# Designing a nanobody against a Pseudoalteromonas acyl carrier protein

Target, acyl carrier protein from Pseudoalteromonas: MKNKQIIKELILIQNPSVDLSNEADFSSSFAELGLDSIDVMTIVLKIKRELGIDINDEQLSKLGTVSELIEFLDNK

Starting nanobody, numbered sequentially along the chain: QVQLQESGGGLVQAGGSLRLSCAASGRTSSIVVVAWFRQTPGKEREFVAAITWSGGTTLYADSVKGRLTISRGNAKNTVSLQMNVLKPDDTAVYYCAANVRRGGISFSYWGQGTQVTVSS

A model of the two together, with the target as the first chain:
């Protein structure tokens, strides 16, 4: 996963208490990790700023886990 | 289960101001976040601003930061978008949308849209 480290860093900046130390954590839902809708929207805006990649509302609705987000970004 | 209706759009000169309102009805207690999006013809809808239903947290797209303010409106079950120092690039149809408790990050309910046109 090309973007795994940067996305992990963005998530931890947004909520330092999120635990992504195990591979299985990347398959947990955003809610299970403790990220609410505003947290995820904030991360999406930072992705646009940092990587130049837009994630529209329709695409975002299909991305439920950190691994799905990373895969979406890696295929750009 | 949630209905949203925008109002307050119109024609304004560059540098001017508008105040948009989003009135929610139905099961409004289920709302977690209300957001504004905007769309110009031929482009994808883009995020503008969001507020938690409690009013405690706001979020803005970089393109509008410092110029637009989202808040809970004075009327019951409303959200307002105060738009200042408007630019021609702000011309779009503005939609309000609601995220509800079960939805994670998706916005399940959408208004019909209100046109904002900023002339140079």
């Amino acid at each position: 996963m090309k973007n795994k480290q940067i996305i992990k860093e963005l998530i931890l900046i947004q909520n330092p208490s999120v635990d992504l130390s195990n591979e299985a954590d990347f398959s947990s839902s955003f809610a299970e990790l403790g990220l609410d809708s505003i947290d995820v929207m904030t991360i999406v805006l930072k992705i646009k700023r940092e990587l130049g990649i837009d994630i529209n509302d329709e695409q975002l609705s299909k991305l439920g886990t950190v691994s799905e987000l990373i895969e979406f970004l890696d295929n750009k | 289960q949630v209905q949203l209706q925008e109002s307050g759009g119109g024609l304004v000169q560059a540098g001017g101001s508008l105040r948009l309102s989003c009135a929610a009805s139905g099961r409004t207690s289920s709302i977690v976040v209300v957001a504004w999006f905007r769309q110009t013809p031929g482009k994808e809808r883009e995020f503008v601003a969001a507020i938690t239903w409690s009013g405690g947290t706001t979020l803005y797209a970089d393109s509008v930061k410092g110029r637009l303010t989202i808040s809970r409106g004075n009327a019951k079950n409303t959200v307002s978008l105060q738009m200042n120092v408007l630019k021609p690039d702000d011309t779009a149809v503005y939609y309000c949308a609601a995220n509800v408790r079960r939805g994670g990050i998706s916005f399940s309910y959408w208004g019909q849209g209100t046109q904002v046109t900023v002339s140079s």

All structures and binding effects described here are computed, not measured.

## Step 1: A50Y

Problem: Ala50, in the nanobody's CDR2, only grazes the target's Ile38. How does A50Y compare with the starting design?

Solution: The replacement is predicted to weaken binding, so the start remains the running best. No reliable pose emerges, perhaps because the ring lacks room.

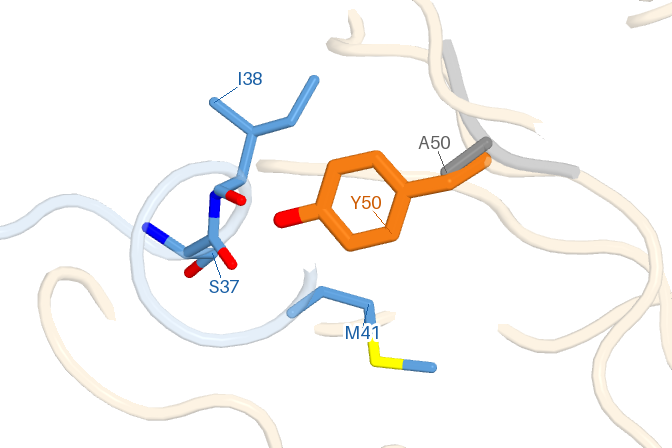
A50Y near target Ser37, Ile38 and Met41, with the old side chain gray, the new one orange and target residues blue. Only one of the repeated predictions is pictured each time, with dashes for its possible hydrogen bonds; the text follows the consensus of the predictions, so the two can differ.

## Step 2: T57I

Problem: Thr57 in CDR2 rests against the target's Ile38. What does T57I do?

Solution: It is strongly disfavored by the calculation, with no dependable pose. Isoleucine keeps threonine's branching, so its extra bulk or missing hydroxyl may be responsible.

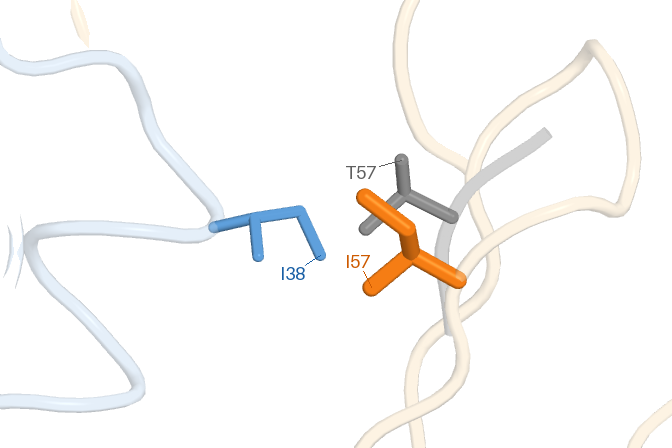
T57I beside target Ile38.

## Step 3: L59I

Problem: Leu59 in CDR2 lies against the target's Met41, Thr42 and Leu45, all helical. How does L59I fare?

Solution: It is predicted to strengthen binding and becomes the running best. Ile59 touches target Ile38 and Met41, while the nanobody's Gly104 loses a backbone hydrogen bond to target Ser37. Branching nearer the backbone may fit this hydrophobic patch better.

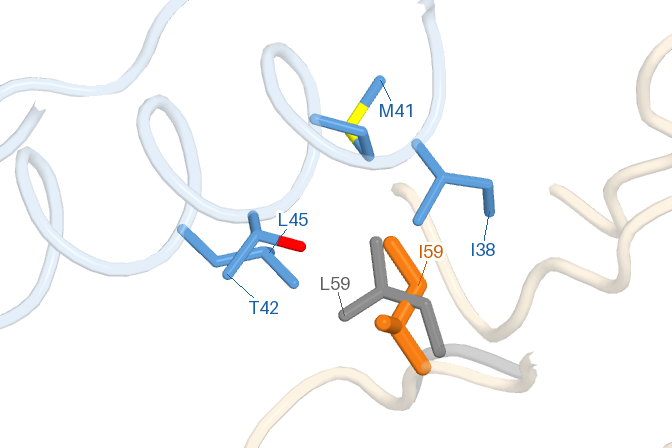
L59I with target Ile38, Met41, Thr42 and Leu45.

## Step 4: N99D

Problem: Asn99 in CDR3 hydrogen-bonds to the target's Ser37. What follows from N99D?

Solution: The variant ranks lower and is dropped. Asp99 keeps the bond and also presses against that serine, so contacts do not explain the loss. A negative charge near target Asp36 may be unwelcome.

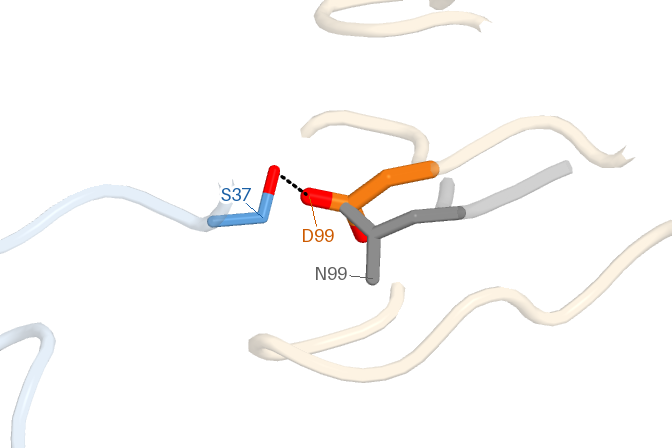
N99D beside target Ser37.

## Step 5: T52F+I105W

Problem: Thr52 in CDR2 touches the target's Ile38, and Ile105 in CDR3 sits against target Phe30, Ser37, Val40 and Leu60. How does T52F+I105W perform?

Solution: The pair makes a much poorer predicted binder, with no trustworthy pose. Either aromatic ring could crowd the interface, but their effects cannot be separated.

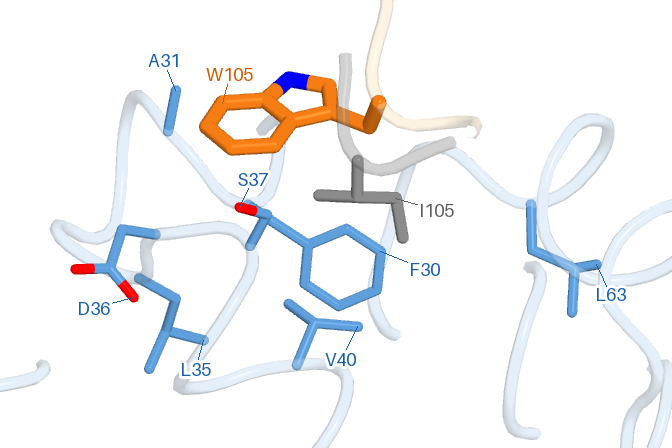
I105W, laid onto the earlier pose, among target residues including Phe30, Ser37 and Val40.

## Step 6: I105E

Problem: Ile105 contacts the target's Phe30, Ser37, Val40 and Leu60. What is the effect of I105E?

Solution: This replacement is predicted to be very harmful, and its placement is uncertain. Burying a carboxylate among mostly nonpolar residues is probably costly.

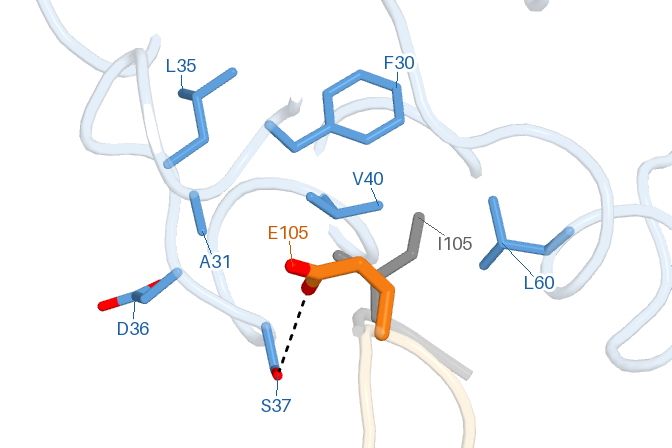
I105E among target residues including Phe30, Ser37, Val40 and Leu60.

## Step 7: I105L

Problem: At the same site, how does I105L, which swaps isoleucine for its isomer, compare?

Solution: It ranks far lower. Leu105 retains target Phe30 and Val40 but loses Ser37 and Leu60. Hydrophobicity alone seems insufficient, and branching at the beta carbon, next to the backbone, may matter.

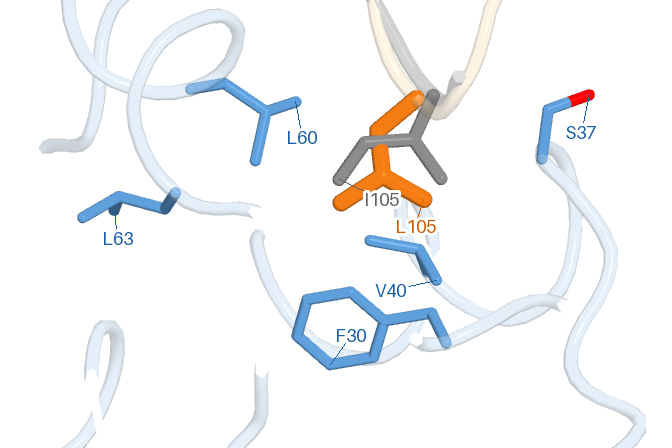
I105L with target Phe30, Ser37, Val40, Leu60 and Leu63.

## Step 8: N99K

Problem: The running best still has Asn99 bonded to the target's Ser37. What happens with N99K?

Solution: The calculation strongly disfavors it and settles on no clear pose. With aspartate also ranking lower, the position appears to prefer a short, neutral side chain.

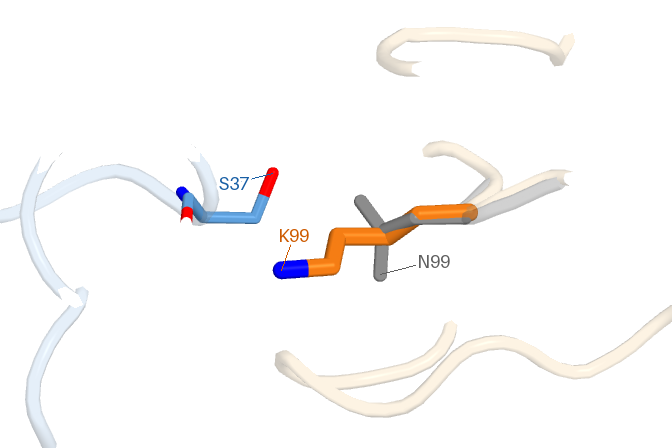
N99K, laid onto the earlier pose, beside target Ser37.

## Step 9: I105K

Problem: How does I105K affect the site where Ile105 meets the target's Phe30, Ser37, Val40 and Leu60?

Solution: Binding is predicted to weaken greatly, and no reliable complex emerges. Like glutamate, lysine is long and charged, a likely mismatch for this largely nonpolar site.

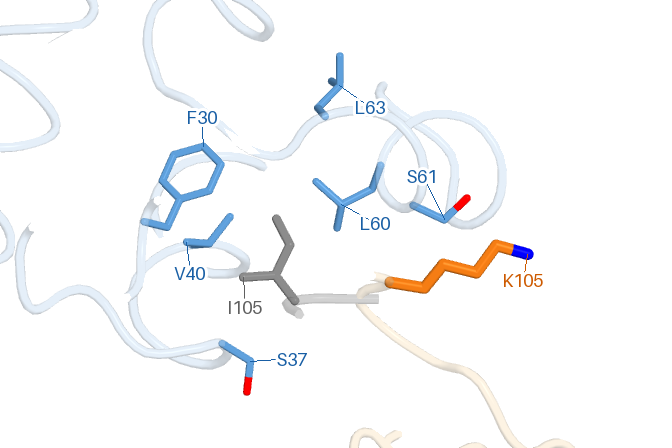
I105K, laid onto the earlier pose, near target residues including Phe30, Val40 and Leu60.

## Step 10: T52H

Problem: Thr52 leans on the target's Ile38. What does T52H change?

Solution: The variant is a better predicted binder and becomes the running best. His52 keeps that contact and hydrogen-bonds to Asp36 in a target loop. The nanobody's Ala50 and Asn99 now sit snugly against target Ile38 and Ser37, respectively, while its Ser106 leaves target Ser61. Histidine plausibly suits this spot by serving both a polar and a nonpolar neighbor.

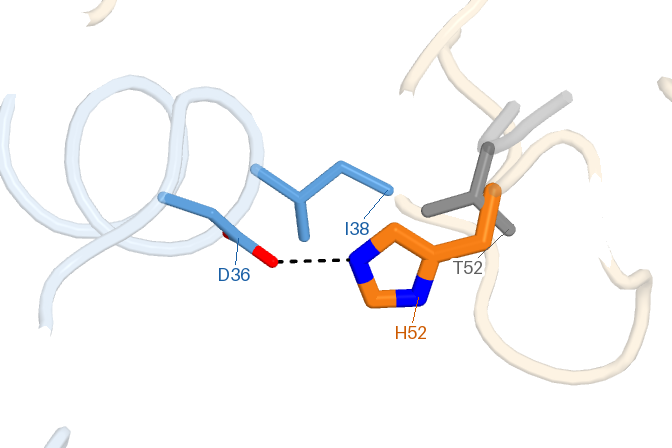
T52H with target Asp36 and Ile38.

## Step 11: H52L

Problem: His52 engages the target's Asp36 and Ile38. How does H52L fare?

Solution: It ranks far lower, so histidine stays. Leu52 touches target Ile38 but cannot hydrogen-bond to Asp36, and several CDR3 contacts shift. The lost bond is a likely cause.

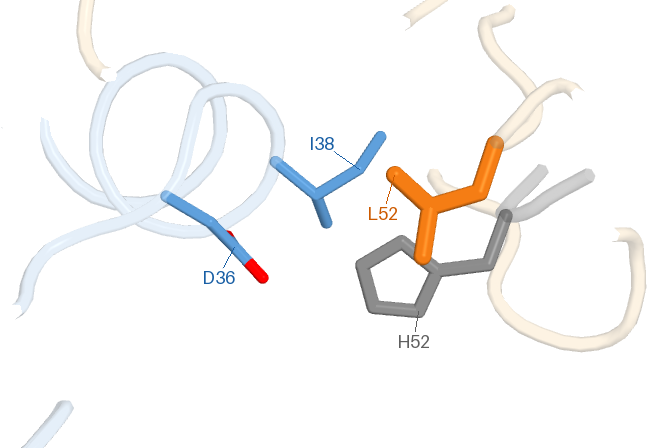
H52L with target Asp36 and Ile38.

## Step 12: A50G+I59L

Problem: Ala50 touches the target's Ile38, and Ile59 touches target Ile38 and Met41. What does A50G+I59L do?

Solution: The pair is predicted to be harmless but no real gain, and the running best stands. Leu59 additionally reaches target Thr42 and Leu45, while Gly50 only brushes Ile38 and the nanobody's Thr57 loses it. These changes may cancel out.

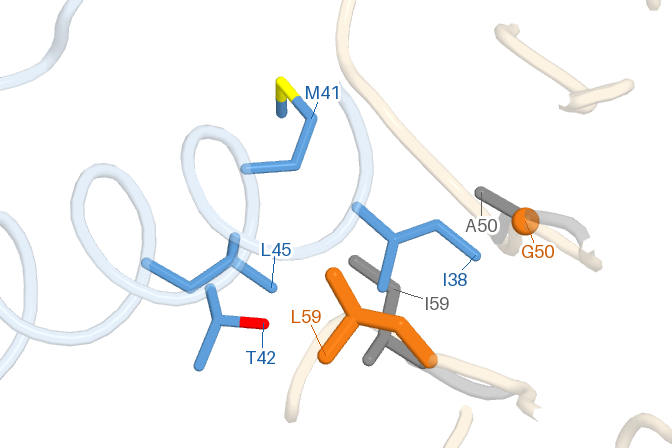
A50G+I59L with target Ile38, Met41, Thr42 and Leu45.

## Step 13: N99S+I105T

Problem: Asn99 bonds to and rests on the target's Ser37, and Ile105 contacts target Phe30, Ser37, Val40 and Leu60. How does N99S+I105T compare?

Solution: The calculation favors the pair, and both replacements enter the running best. Ser99 keeps the hydrogen bond, Thr105 meets target Phe30, Ala31, Asp36 and Val40, and the nanobody's Phe107 regains contact with target Met41. Smaller neutral side chains may seat CDR3 better, and threonine preserves beta branching, but neither replacement can be credited alone.

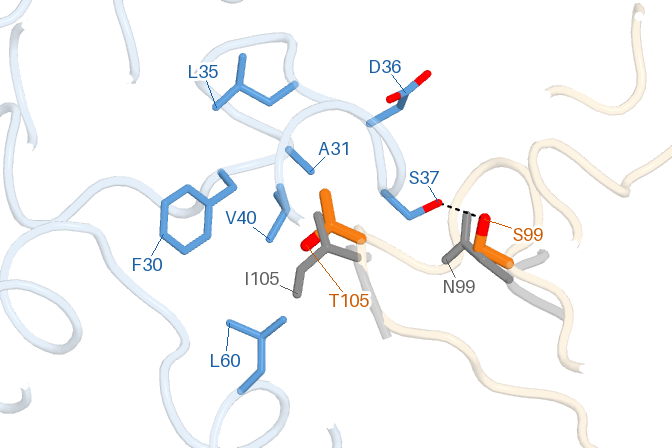
N99S+I105T among target residues including Phe30, Ala31, Asp36, Ser37 and Val40.

## Step 14: H52V+S99N

Problem: His52 bonds to the target's Asp36 and touches its Ile38, while Ser99 bonds to its Ser37. What follows from H52V+S99N?

Solution: Together they are predicted to weaken binding sharply. Val52 keeps only target Ile38, Asn99 scarcely reaches Ser37, and the nanobody's Ala50, Thr57 and Thr105 lose contacts. The missing hydrogen bonds probably matter, though each one's share is unknown.

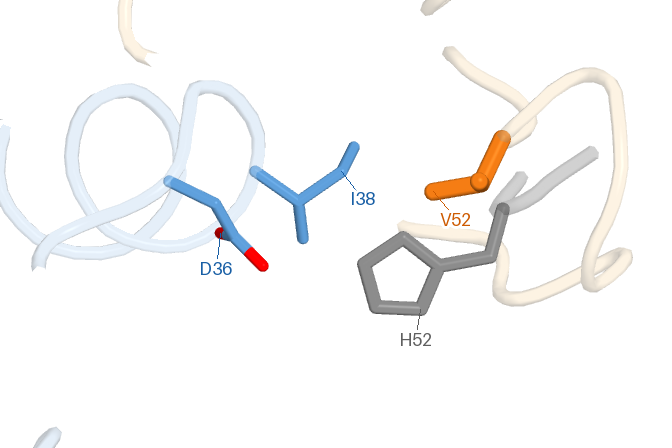
H52V with target Asp36 and Ile38.

## Step 15: F107H

Problem: Phe107 in CDR3 lies against the target's Ser37 and Met41. What is the effect of F107H?

Solution: The result is a far poorer predicted binder. The pose changes, and His107 makes no lasting target contact. A smaller, more polar ring probably cannot match phenylalanine's fit against methionine.

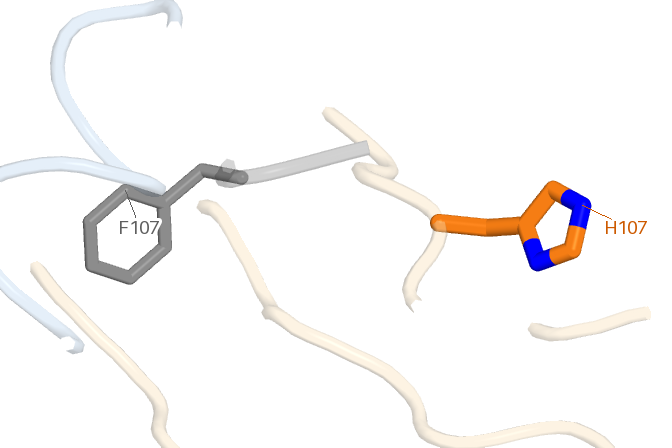
F107H, with the old binder laid onto the new pose and no target residue near enough to draw.

## Step 16: A50V

Problem: Ala50 sits against the target's Ile38. How does A50V perform?

Solution: It ranks much lower. Val50 holds that contact and others appear nearby, but the nanobody's Ser99 loses its bond to target Ser37, and its Thr105 loses target Ala31 and Asp36. Even modest bulk here may displace CDR3.

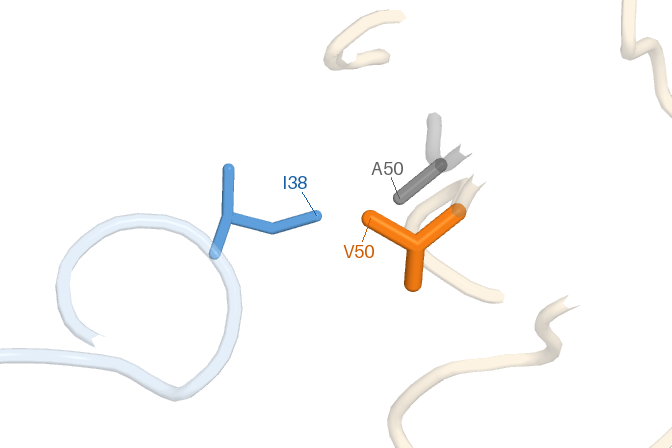
A50V beside target Ile38.

## Step 17: V33I

Problem: Val33 in CDR1 also touches the target's Ile38. What does V33I do?

Solution: It is predicted to be very harmful. Ile33 adds contact with target Ser37, but the nanobody's Phe107 loses that serine and its Thr105 loses target Ala31. The extra carbon may disturb a close fit.

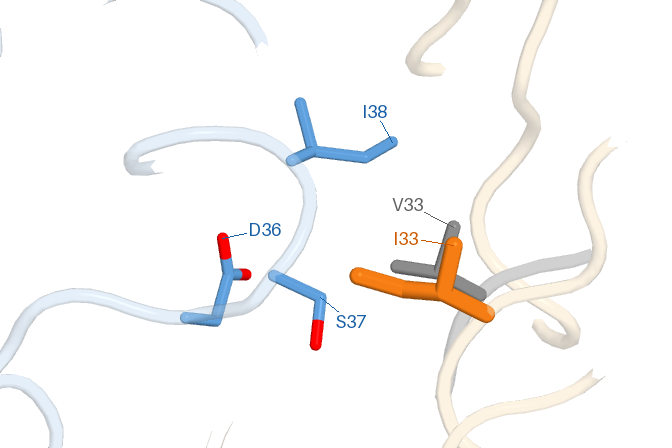
V33I with target Asp36, Ser37 and Ile38.

## Step 18: A50Y+T105W

Problem: Ala50 contacts the target's Ile38, and Thr105 contacts target Phe30, Ala31, Asp36 and Val40. How does A50Y+T105W fare?

Solution: The pair is heavily disfavored by the calculation and lacks a dependable pose. Crowding is plausible. A50Y already ranked lower alone in step 1, and tryptophan's own contribution is not isolated.

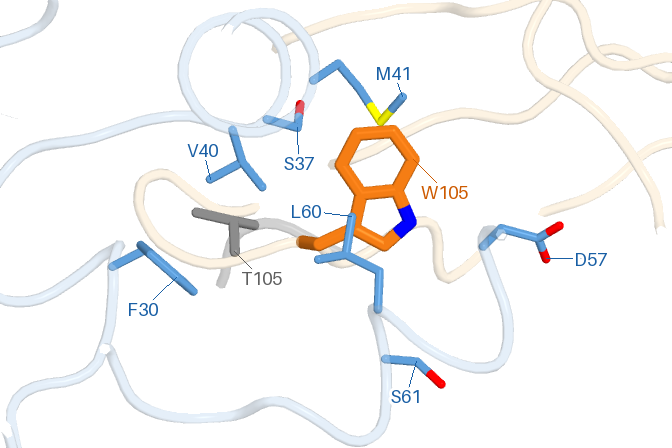
T105W, laid onto the earlier pose, near target residues including Phe30, Ser37, Val40 and Met41.

## Step 19: V33R

Problem: Val33 remains against the target's Ile38. What happens with V33R?

Solution: It ranks far lower, with no reliable pose. Although target Asp36 is nearby, arginine is probably too large and polar for this spot.

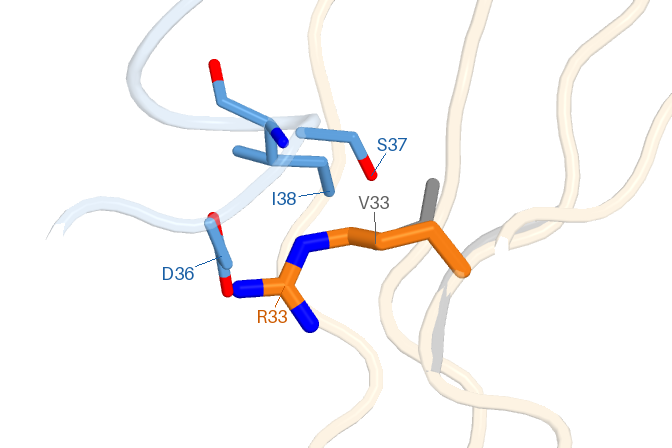
V33R, laid onto the earlier pose, with target Asp36, Ser37 and Ile38.

## The final design

The overall best comes from step 13 and carries T52H+L59I+N99S+I105T. It ranks far higher than the start, and its interface is predicted with confidence.

Final sequence: QVQLQESGGGLVQAGGSLRLSCAASGRTSSIVVVAWFRQTPGKEREFVAAIHWSGGTTIYADSVKGRLTISRGNAKNTVSLQMNVLKPDDTAVYYCAASVRRGGTSFSYWGQGTQVTVSS

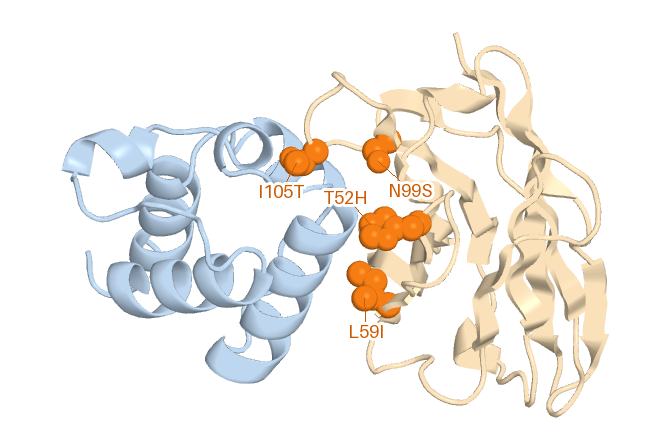
The whole final complex, with the target pale blue, the nanobody pale orange and side chains that differ from the start as orange spheres.

## What this target wants from a binder

The predictions favor a close fit around the target's helical Ile38 and Met41. The nanobody's Val33, Ala50, His52, Thr57 and Ile59 surround Ile38, while its Phe47, Ile59 and Phe107 cover Met41. Positions 33, 50 and 57 do best staying small, 59 suits a branched hydrophobic residue, and 107 prefers phenylalanine to histidine.

Beside that patch, the calculation favors hydrogen bonds from His52 to target Asp36 and from a short, neutral residue at 99 to target Ser37. Position 105 appears to need a compact, beta-branched side chain, isoleucine or threonine, against target Phe30 and Val40.

The framework adds modelled contacts that no step tests: Arg45 and Asp62 form salt bridges with target Asp57 and Arg49, respectively, Glu44 bonds to target Asn56, and Phe37 and Trp110 rest on target Asp57.

The predictions argue against added bulk at 33, 50 or 57, charge at 99 or 105, leucine at 105, and giving up the hydrogen bond at 52.